Engineer: The target is a eukaryotic UBC core domain-containing protein.

Target sequence: MTPGSSAAGSGVVVPRNFRLLEELERGEKGIGDGTVSYGMDDADDIYMRSWTGTIIGPHNTVHEGRIYQLKLFCDKDYPEKPPSVRFHSRINMTCVNHETGAVDPKKFSVLANWQREYTMEYILTQLKKEMASPQNRKLVQPPEGTFF

Starting minibinder: QRSEEEEKGVEEVREIMREIFKKFKGFTKRLRRLYKKVLKFWIREKLEDEEDIEFFLKLVEEQ

Co-folded model of the target and the binder:
């Protein structure tokens, strides 16, 4: 099952920049219940490298009600390789470096087992799910509104 | 006249543009503008013949 599948059909290989335009289109329409979202940082960058994501902390966790801002960077080799991902909003979470906010690719399965079909939406959705996992849902959190 | 390689490039451009233009009516002004910029850049990279390039750039502008 392919999460966030490409909208392109008909056997045409979609170049990187058009793949990212499709992701921008989906992000602008609003996705699901609105608890994850993302947008492009520079409206004039045709390579669409720098992105800001938002996750609303899931219910029944220590993250509940908090709004987390993240940065995603899609380098030239995206989507063959994943974006780099880091939290700007402070969070205590097993896959997140406590000094930098970087999501450690070795500790987050989406990045560790990257597939070119995965999207920024999928990354954010799976990070939200990780917040609710047994190892994360009750971890003591830094003060709300603090940043890395 | 086009070589076989040039013909494949032109057909690829037509196909991608056709798929993108189907979606334009649902785009915001910002998204349409960015799609046009990316299309123009890609057309120039993909094609070598100036008459072909000019033809497709004009089609992009008309959207």
């Amino acid at each position: 099952m392919t999460p966030g599948s490409s909208a392109a059909g008909s056997g045409v290989v979609v170049p990187r920049n058009f793949r990212l335009l499709e992701e921008l289109e989906r992000g602008e329409k609003g996705i699901g219940d609105g608890t994850v979202s993302y947008g492009m940082d520079d409206a004039d960058d045709i390579y669409m490298r720098s992105w800001t994501g938002t996750i609303i902390g899931p219910h029944n966790t220590v993250h509940e009600g908090r709004i987390y801002q993240l940065k995603l960077f899609c380098d030239k080799d995206y989507p063959e390789k994943p974006p780099s991902v880091r939290f700007h909003s402070r969070i205590n979470m097993t896959c997140v470096n406590h000094e930098t906010g970087a999501v450690d690719p070795k500790k987050f399965s989406v990045l560790a087992n990257w597939q070119r079909e995965y999207t920024m939406e999928y990354i954010l959705t799976q990070l939200k799910k990780e917040m609710a996992s047994p190892q994360n849902r009750k971890l003591v959190q830094p003060p709300e509104g603090t940043f890395f | 006249q086009r070589s076989e390689e040039e013909e494949k490039g032109v057909e690829e451009v037509r196909e991608i543009m056709r798929e993108i233009f189907k979606k334009f009516k649902g785009f915001t002004k910002r998204l349409r503008r960015l799609y046009k910029k990316v299309l123009k850049f890609w057309i120039r990279e993909k094609l070598e013949d100036e008459e072909d390039i000019e033809f497709f750039l004009k089609l992009v502008e008309e959207q």

All structures and effects are computed predictions, and none has been confirmed by experiment.

The first mutation is Tyr35→Arg, in binder helix 2, where the tyrosine rests against target Leu21. What happens?

Analyst: Predicted binding is about the same, so the parent sequence stays. Arginine still reaches Leu21. Binder Phe24 gains contact with target Leu21 and Glu22, while binder Lys23 loses its salt bridge to target Glu25, and these changes may offset each other.

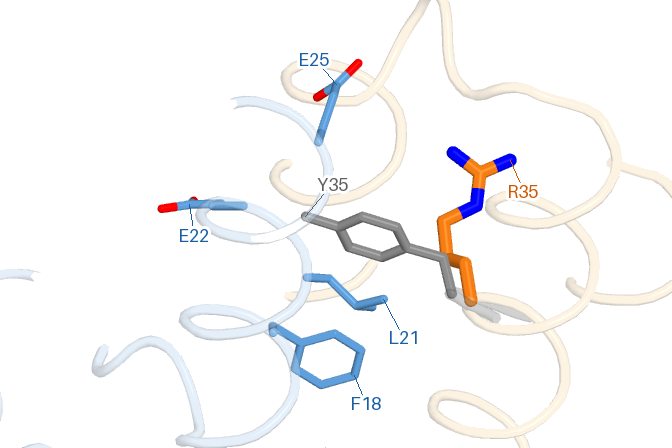
Tyr35→Arg, with the old side chain gray, the new one orange, and target Phe18, Leu21, Glu22 and Glu25 blue. Dashes in these pictures mark polar contacts in a single prediction; only those that persist from model to model count as bonds in the text.

Engineer: In helix 1, Ile16 touches target Val12, Pro15 and Phe18. What does Ile16→Val do?

Analyst: It is expected to leave affinity essentially unchanged and is not kept. Valine only grazes Phe18, suggesting that isoleucine's extra reach contributes little.

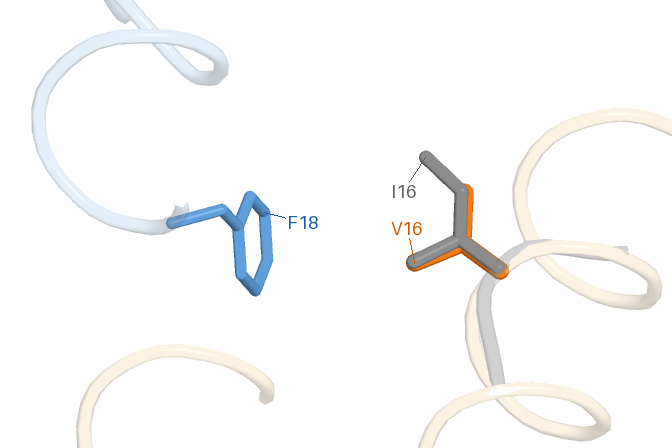
Ile16→Val beside target Phe18, with the old binder overlaid on the new pose.

Engineer: Lys37, in helix 2, forms a salt bridge with target Asp44 and lies against Ile46. How about Lys37→Tyr?

Analyst: That design is a poorer predicted binder. The tyrosine cannot be placed reliably, so its contacts are unknown, but losing the charge pair is a plausible cause.

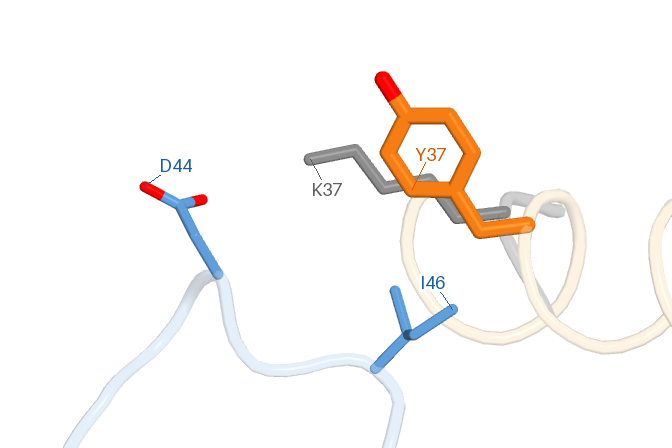
Lys37→Tyr with target Asp44 and Ile46.

Engineer: Glu19, in helix 1, has no consistent contact with the target. What comes of Glu19→Trp?

Analyst: The design is predicted to bind much more tightly and becomes the parent sequence. Tryptophan lies against target Ala7, Val14, Phe18 and Glu22. Its broad ring probably buries surface that glutamate left uncovered, and removing a negative charge near Glu22 may also help.

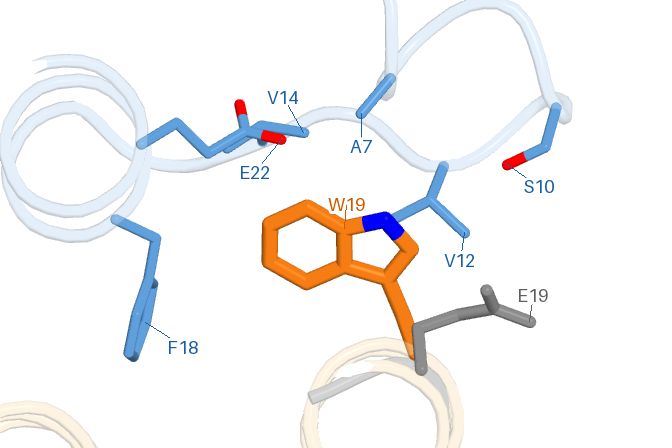
Glu19→Trp among target Ala7, Val14, Phe18 and Glu22.

Engineer: Glu15, a turn earlier, also lacks a steady target partner. And Glu15→Gln?

Analyst: Expected affinity hardly moves, so Glu15 stays. Glutamine touches target Val12 while binder Val38 loses contact with target Ile46, apparently an even trade.

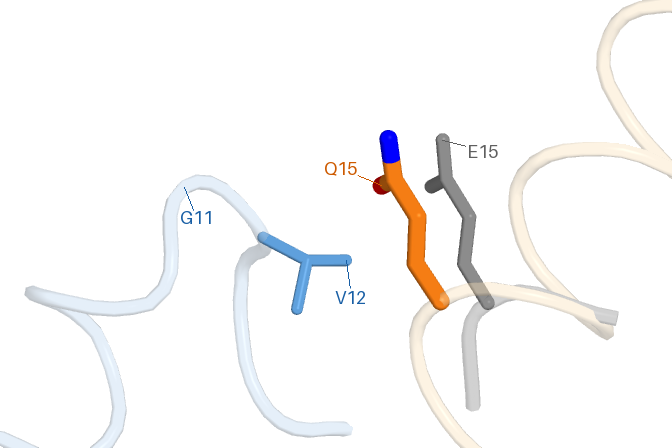
Glu15→Gln near target Gly11 and Val12.

Engineer: In the parent sequence, Lys23 of helix 1 forms salt bridges with target Glu22 and Glu25. What about Lys23→Arg?

Analyst: It is expected to enhance affinity and is carried forward with Trp19. Arginine pairs only with Glu25, while binder Trp19 gains a hydrogen bond to the backbone of target Ala7. That bond or a better-shaped charge pair could account for the gain.

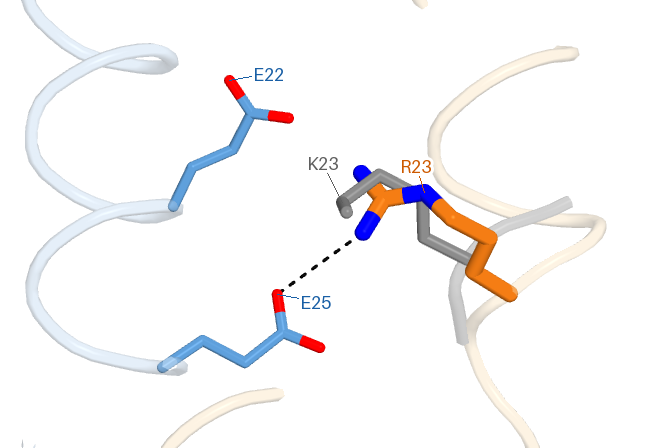
Lys23→Arg with target Glu22 and Glu25.

Engineer: Phe41, in helix 2, sits against target Ile46 and Tyr47. How does Phe41→His fare?

Analyst: It is predicted to weaken binding. Histidine keeps both contacts and adds a hydrogen bond to Tyr47, but binder Trp19 loses its bond to the target backbone. This patch seems to prefer a more hydrophobic ring.

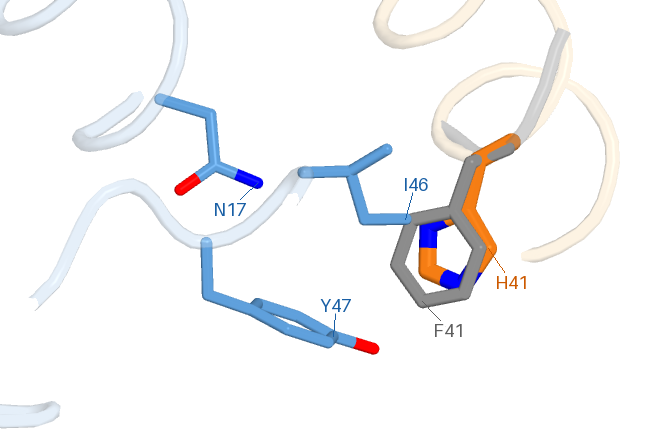
Phe41→His beside target Asn17, Ile46 and Tyr47.

Engineer: Ile20, in helix 1, leans on target Phe18. What follows from Ile20→Ser?

Analyst: The result is a much poorer predicted binder. Small, polar serine scarcely reaches Phe18, probably leaving a gap in the hydrophobic packing. The binder also loses the Trp19 hydrogen bond and the salt bridge from Arg30 to target Glu28.

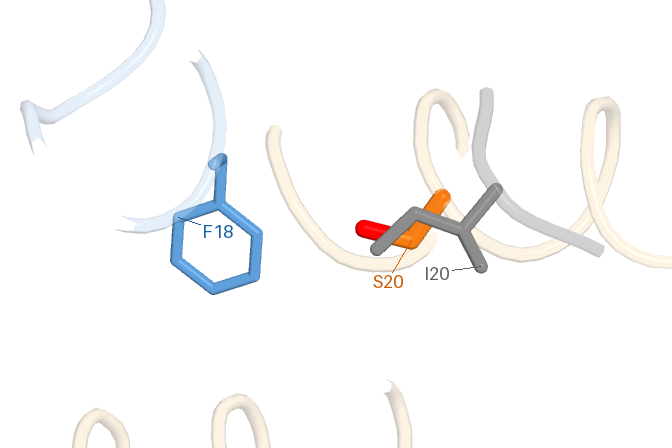
Ile20→Ser next to target Phe18.

Engineer: Arg30→Glu reverses the charge of that helix 2 partner of target Glu28. What is the effect?

Analyst: The design is predicted to bind about as tightly, and the parent sequence stands. Glutamate makes no lasting target contact, and binder Trp19 loses its hydrogen bond. Neither that bond nor the salt bridge appears essential.

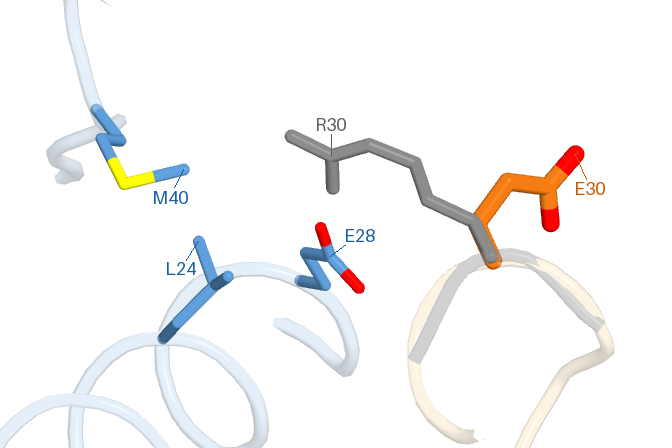
Arg30→Glu with target Leu24, Glu28 and Met40.

Engineer: Back at binder Lys37, which pairs with target Asp44 and touches Ile46, what does Lys37→Leu do?

Analyst: It is expected to reduce affinity sharply. Leucine cannot form the salt bridge and only brushes Ile46. Together with the tyrosine result, this suggests the position needs a long, positively charged side chain.

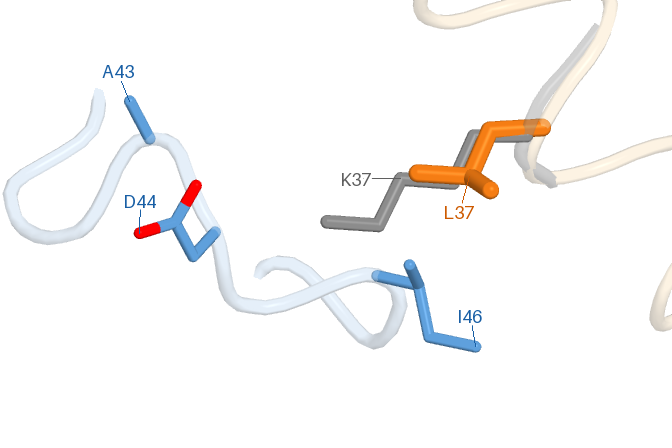
Lys37→Leu near target Ala43, Asp44 and Ile46.

Engineer: And Phe41→Ser, replacing the binder ring that meets target Ile46 and Tyr47?

Analyst: This design is predicted to bind far more weakly. Serine loses Tyr47 and hardly reaches Ile46, and the binder's Trp19 hydrogen bond disappears. The likely cost is leaving that hydrophobic patch uncovered.

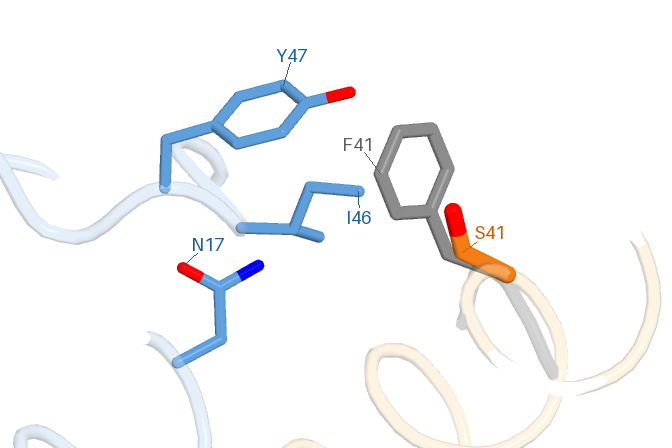
Phe41→Ser with target Asn17, Ile46 and Tyr47.

Engineer: Thr28, in the binder's loop, makes only glancing contact with target Glu28. How about Thr28→Ser?

Analyst: Predicted binding is much the same, so threonine stays. Serine forms a hydrogen bond with Glu28, and binder Leu31 gains contact with target Leu24. The new bond may do little more than replace one to water.

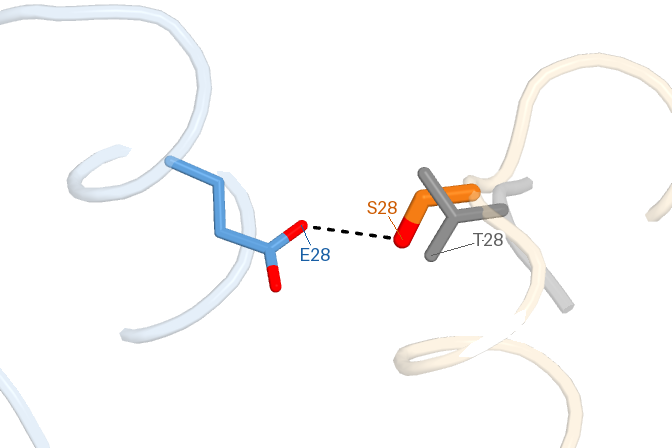
Thr28→Ser beside target Glu28.

Engineer: Leu34, in helix 2, lightly contacts target Leu21, Leu24, Met40 and Ala43. What happens with Leu34→Phe?

Analyst: It is predicted to weaken binding greatly. The ring contacts target Leu21, Leu24, Met40, Asp44, Asp45, Ile46 and Met48. Binder Tyr35 and Val38 gain contacts too, but both lose target Phe18, and binder Trp19 loses its hydrogen bond. The added bulk may shift the helix away from more valuable packing.

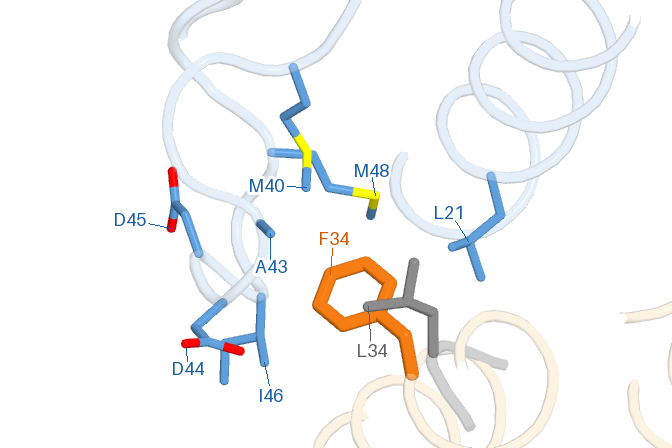
Leu34→Phe among target Leu21, Met40, Asp44, Ile46 and Met48.

Engineer: What does Phe41→Val do at the binder's contact with target Ile46 and Tyr47?

Analyst: It gives a poorer predicted binder. Valine holds Ile46 but misses Tyr47, and the binder's Trp19 hydrogen bond is lost. Hydrophobicity alone seems insufficient without the ring's reach.

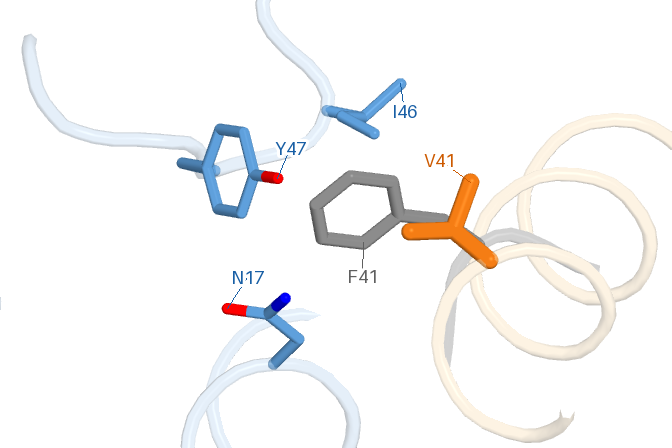
Phe41→Val near target Asn17, Ile46 and Tyr47.

Engineer: Binder Trp19 now bonds to the backbone of target Ala7 and lies against Ala8, Val14, Phe18 and Glu22. What about Trp19→Glu?

Analyst: The reversion is expected to reduce affinity substantially. Glutamate finds no steady partner. Binder Leu31 and Leu34 pick up target Leu24 and Leu21 respectively, which apparently cannot replace the ring's packing.

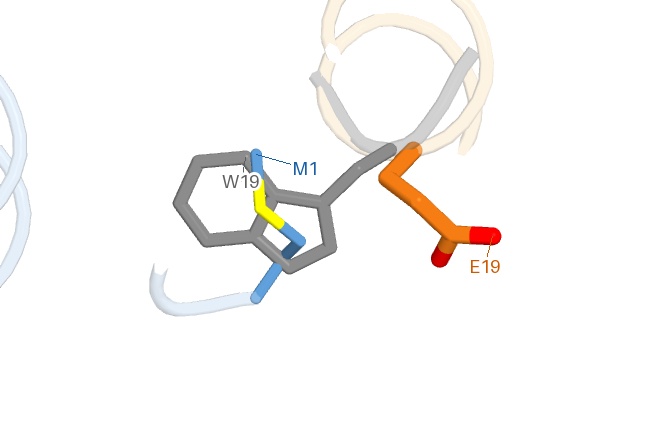
Trp19→Glu with target Met1, the old binder overlaid on the new pose.

Engineer: Binder Tyr35 currently touches target Phe18 and Leu21. How does Tyr35→Glu fare?

Analyst: The design is predicted to bind much more weakly. Glutamate keeps only Leu21. Despite new salt bridges elsewhere, binder Trp19 loses target Phe18 and Ala7, and binder Phe27 loses target Glu25. Since arginine is tolerated in the starting sequence, the trouble may be negative charge near target Glu22 and Glu25.

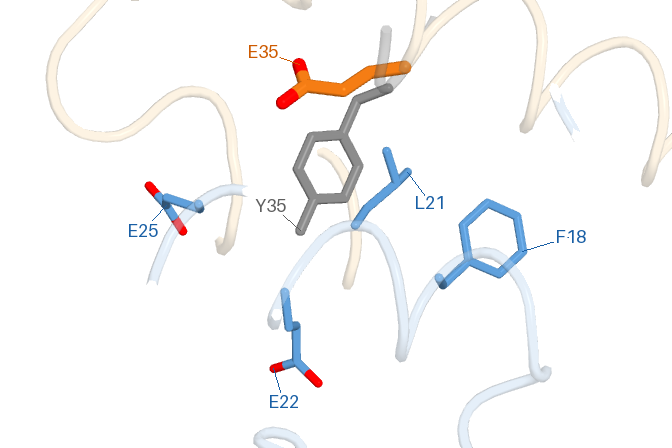
Tyr35→Glu with target Phe18, Leu21, Glu22 and Glu25.

Engineer: And Trp19→Met, where the binder's ring spans target Ala7, Ala8, Val14, Phe18 and Glu22?

Analyst: That mutation is predicted to weaken binding. Methionine merely skims target Val12 and Val14. It costs less than glutamate, but a thin, flexible chain probably cannot cover the surface as tryptophan does.

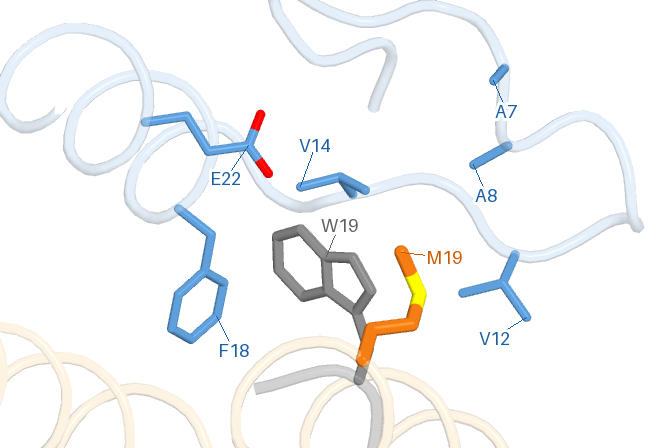
Trp19→Met among target Ala7, Ala8, Val12, Val14, Phe18 and Glu22.

Engineer: Phe27, in the binder's loop, rests on target Glu25. What comes of Phe27→Asn?

Analyst: It makes a far poorer predicted binder. Asparagine still touches Glu25 and adds a hydrogen bond to it. Binder Arg23 and Phe24 gain contacts, but Tyr35 loses target Phe18 and Trp19 loses its hydrogen bond. The ring may help position the helices, though the local contacts do not explain so large a drop.

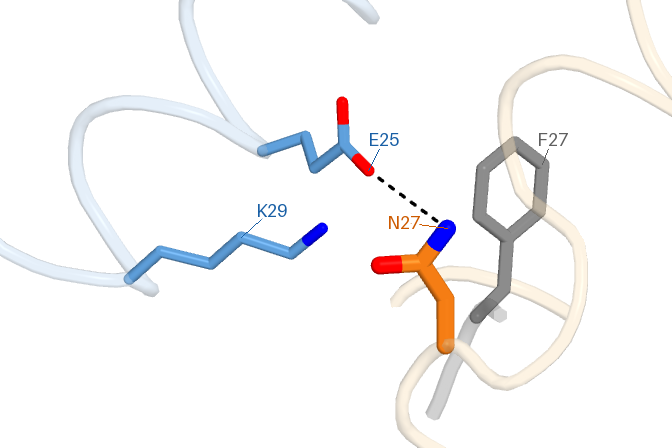
Phe27→Asn beside target Glu25 and Lys29.

Engineer: Leu39, in helix 2, contacts target Phe18. What does Leu39→Ile do?

Analyst: It is expected to reduce affinity markedly. Isoleucine still meets Phe18, and binder Leu31 and Leu34 gain contacts, but binder Trp19 loses both Phe18 and its hydrogen bond. Branching nearer the backbone may disturb the fit around that target ring.

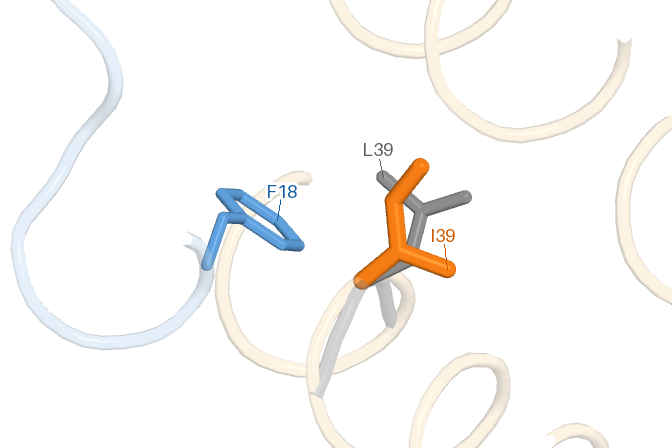
Leu39→Ile next to target Phe18.

Engineer: Which design is best overall?

Analyst: The one carrying Glu19→Trp/Lys23→Arg. It is predicted to bind much more tightly than the starting sequence, and its interface is modelled with confidence.

Final sequence: QRSEEEEKGVEEVREIMRWIFKRFKGFTKRLRRLYKKVLKFWIREKLEDEEDIEFFLKLVEEQ

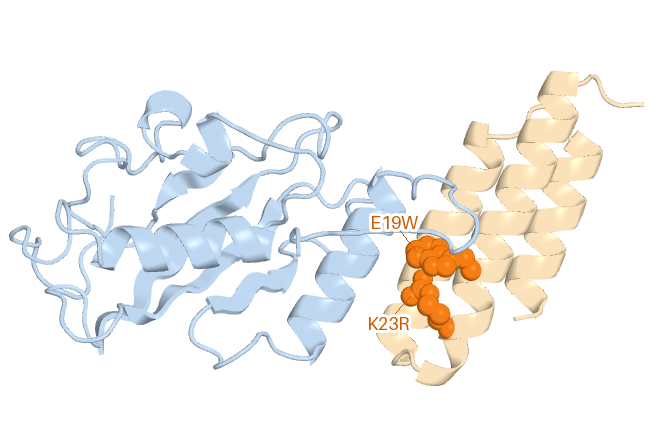
The final complex, with the target pale blue, the binder pale orange, and binder Trp19 and Arg23 as orange spheres.

Engineer: What does this target want from a binder?

Analyst: The predictions favor a closely fitted hydrophobic cluster around target Phe18, built from binder Ile16, Trp19, Ile20, Tyr35, Val38, Leu39 and Trp42, although Val38 and Trp42 are untested. Tryptophan at 19 gives the largest gain, position 20 prefers isoleucine to serine, and position 39 prefers leucine even to its isomer. Beyond that cluster, they favor phenylalanine at 41 against target Ile46 and Tyr47, phenylalanine at 27 against target Glu25, and positive charges from binder Arg23 and Lys37 facing target Glu25 and Asp44.

Binder positions 15, 16, 28 and 30 tolerate the substitutions tried, and 35 accepts arginine in the starting sequence. The predictions disfavor glutamate at 19 or 35, uncharged replacements at 37, smaller or more polar replacements for the rings at 19, 27 and 41, and a bulky ring at 34. Extra contacts do not appear to compensate for disturbed packing around target Phe18.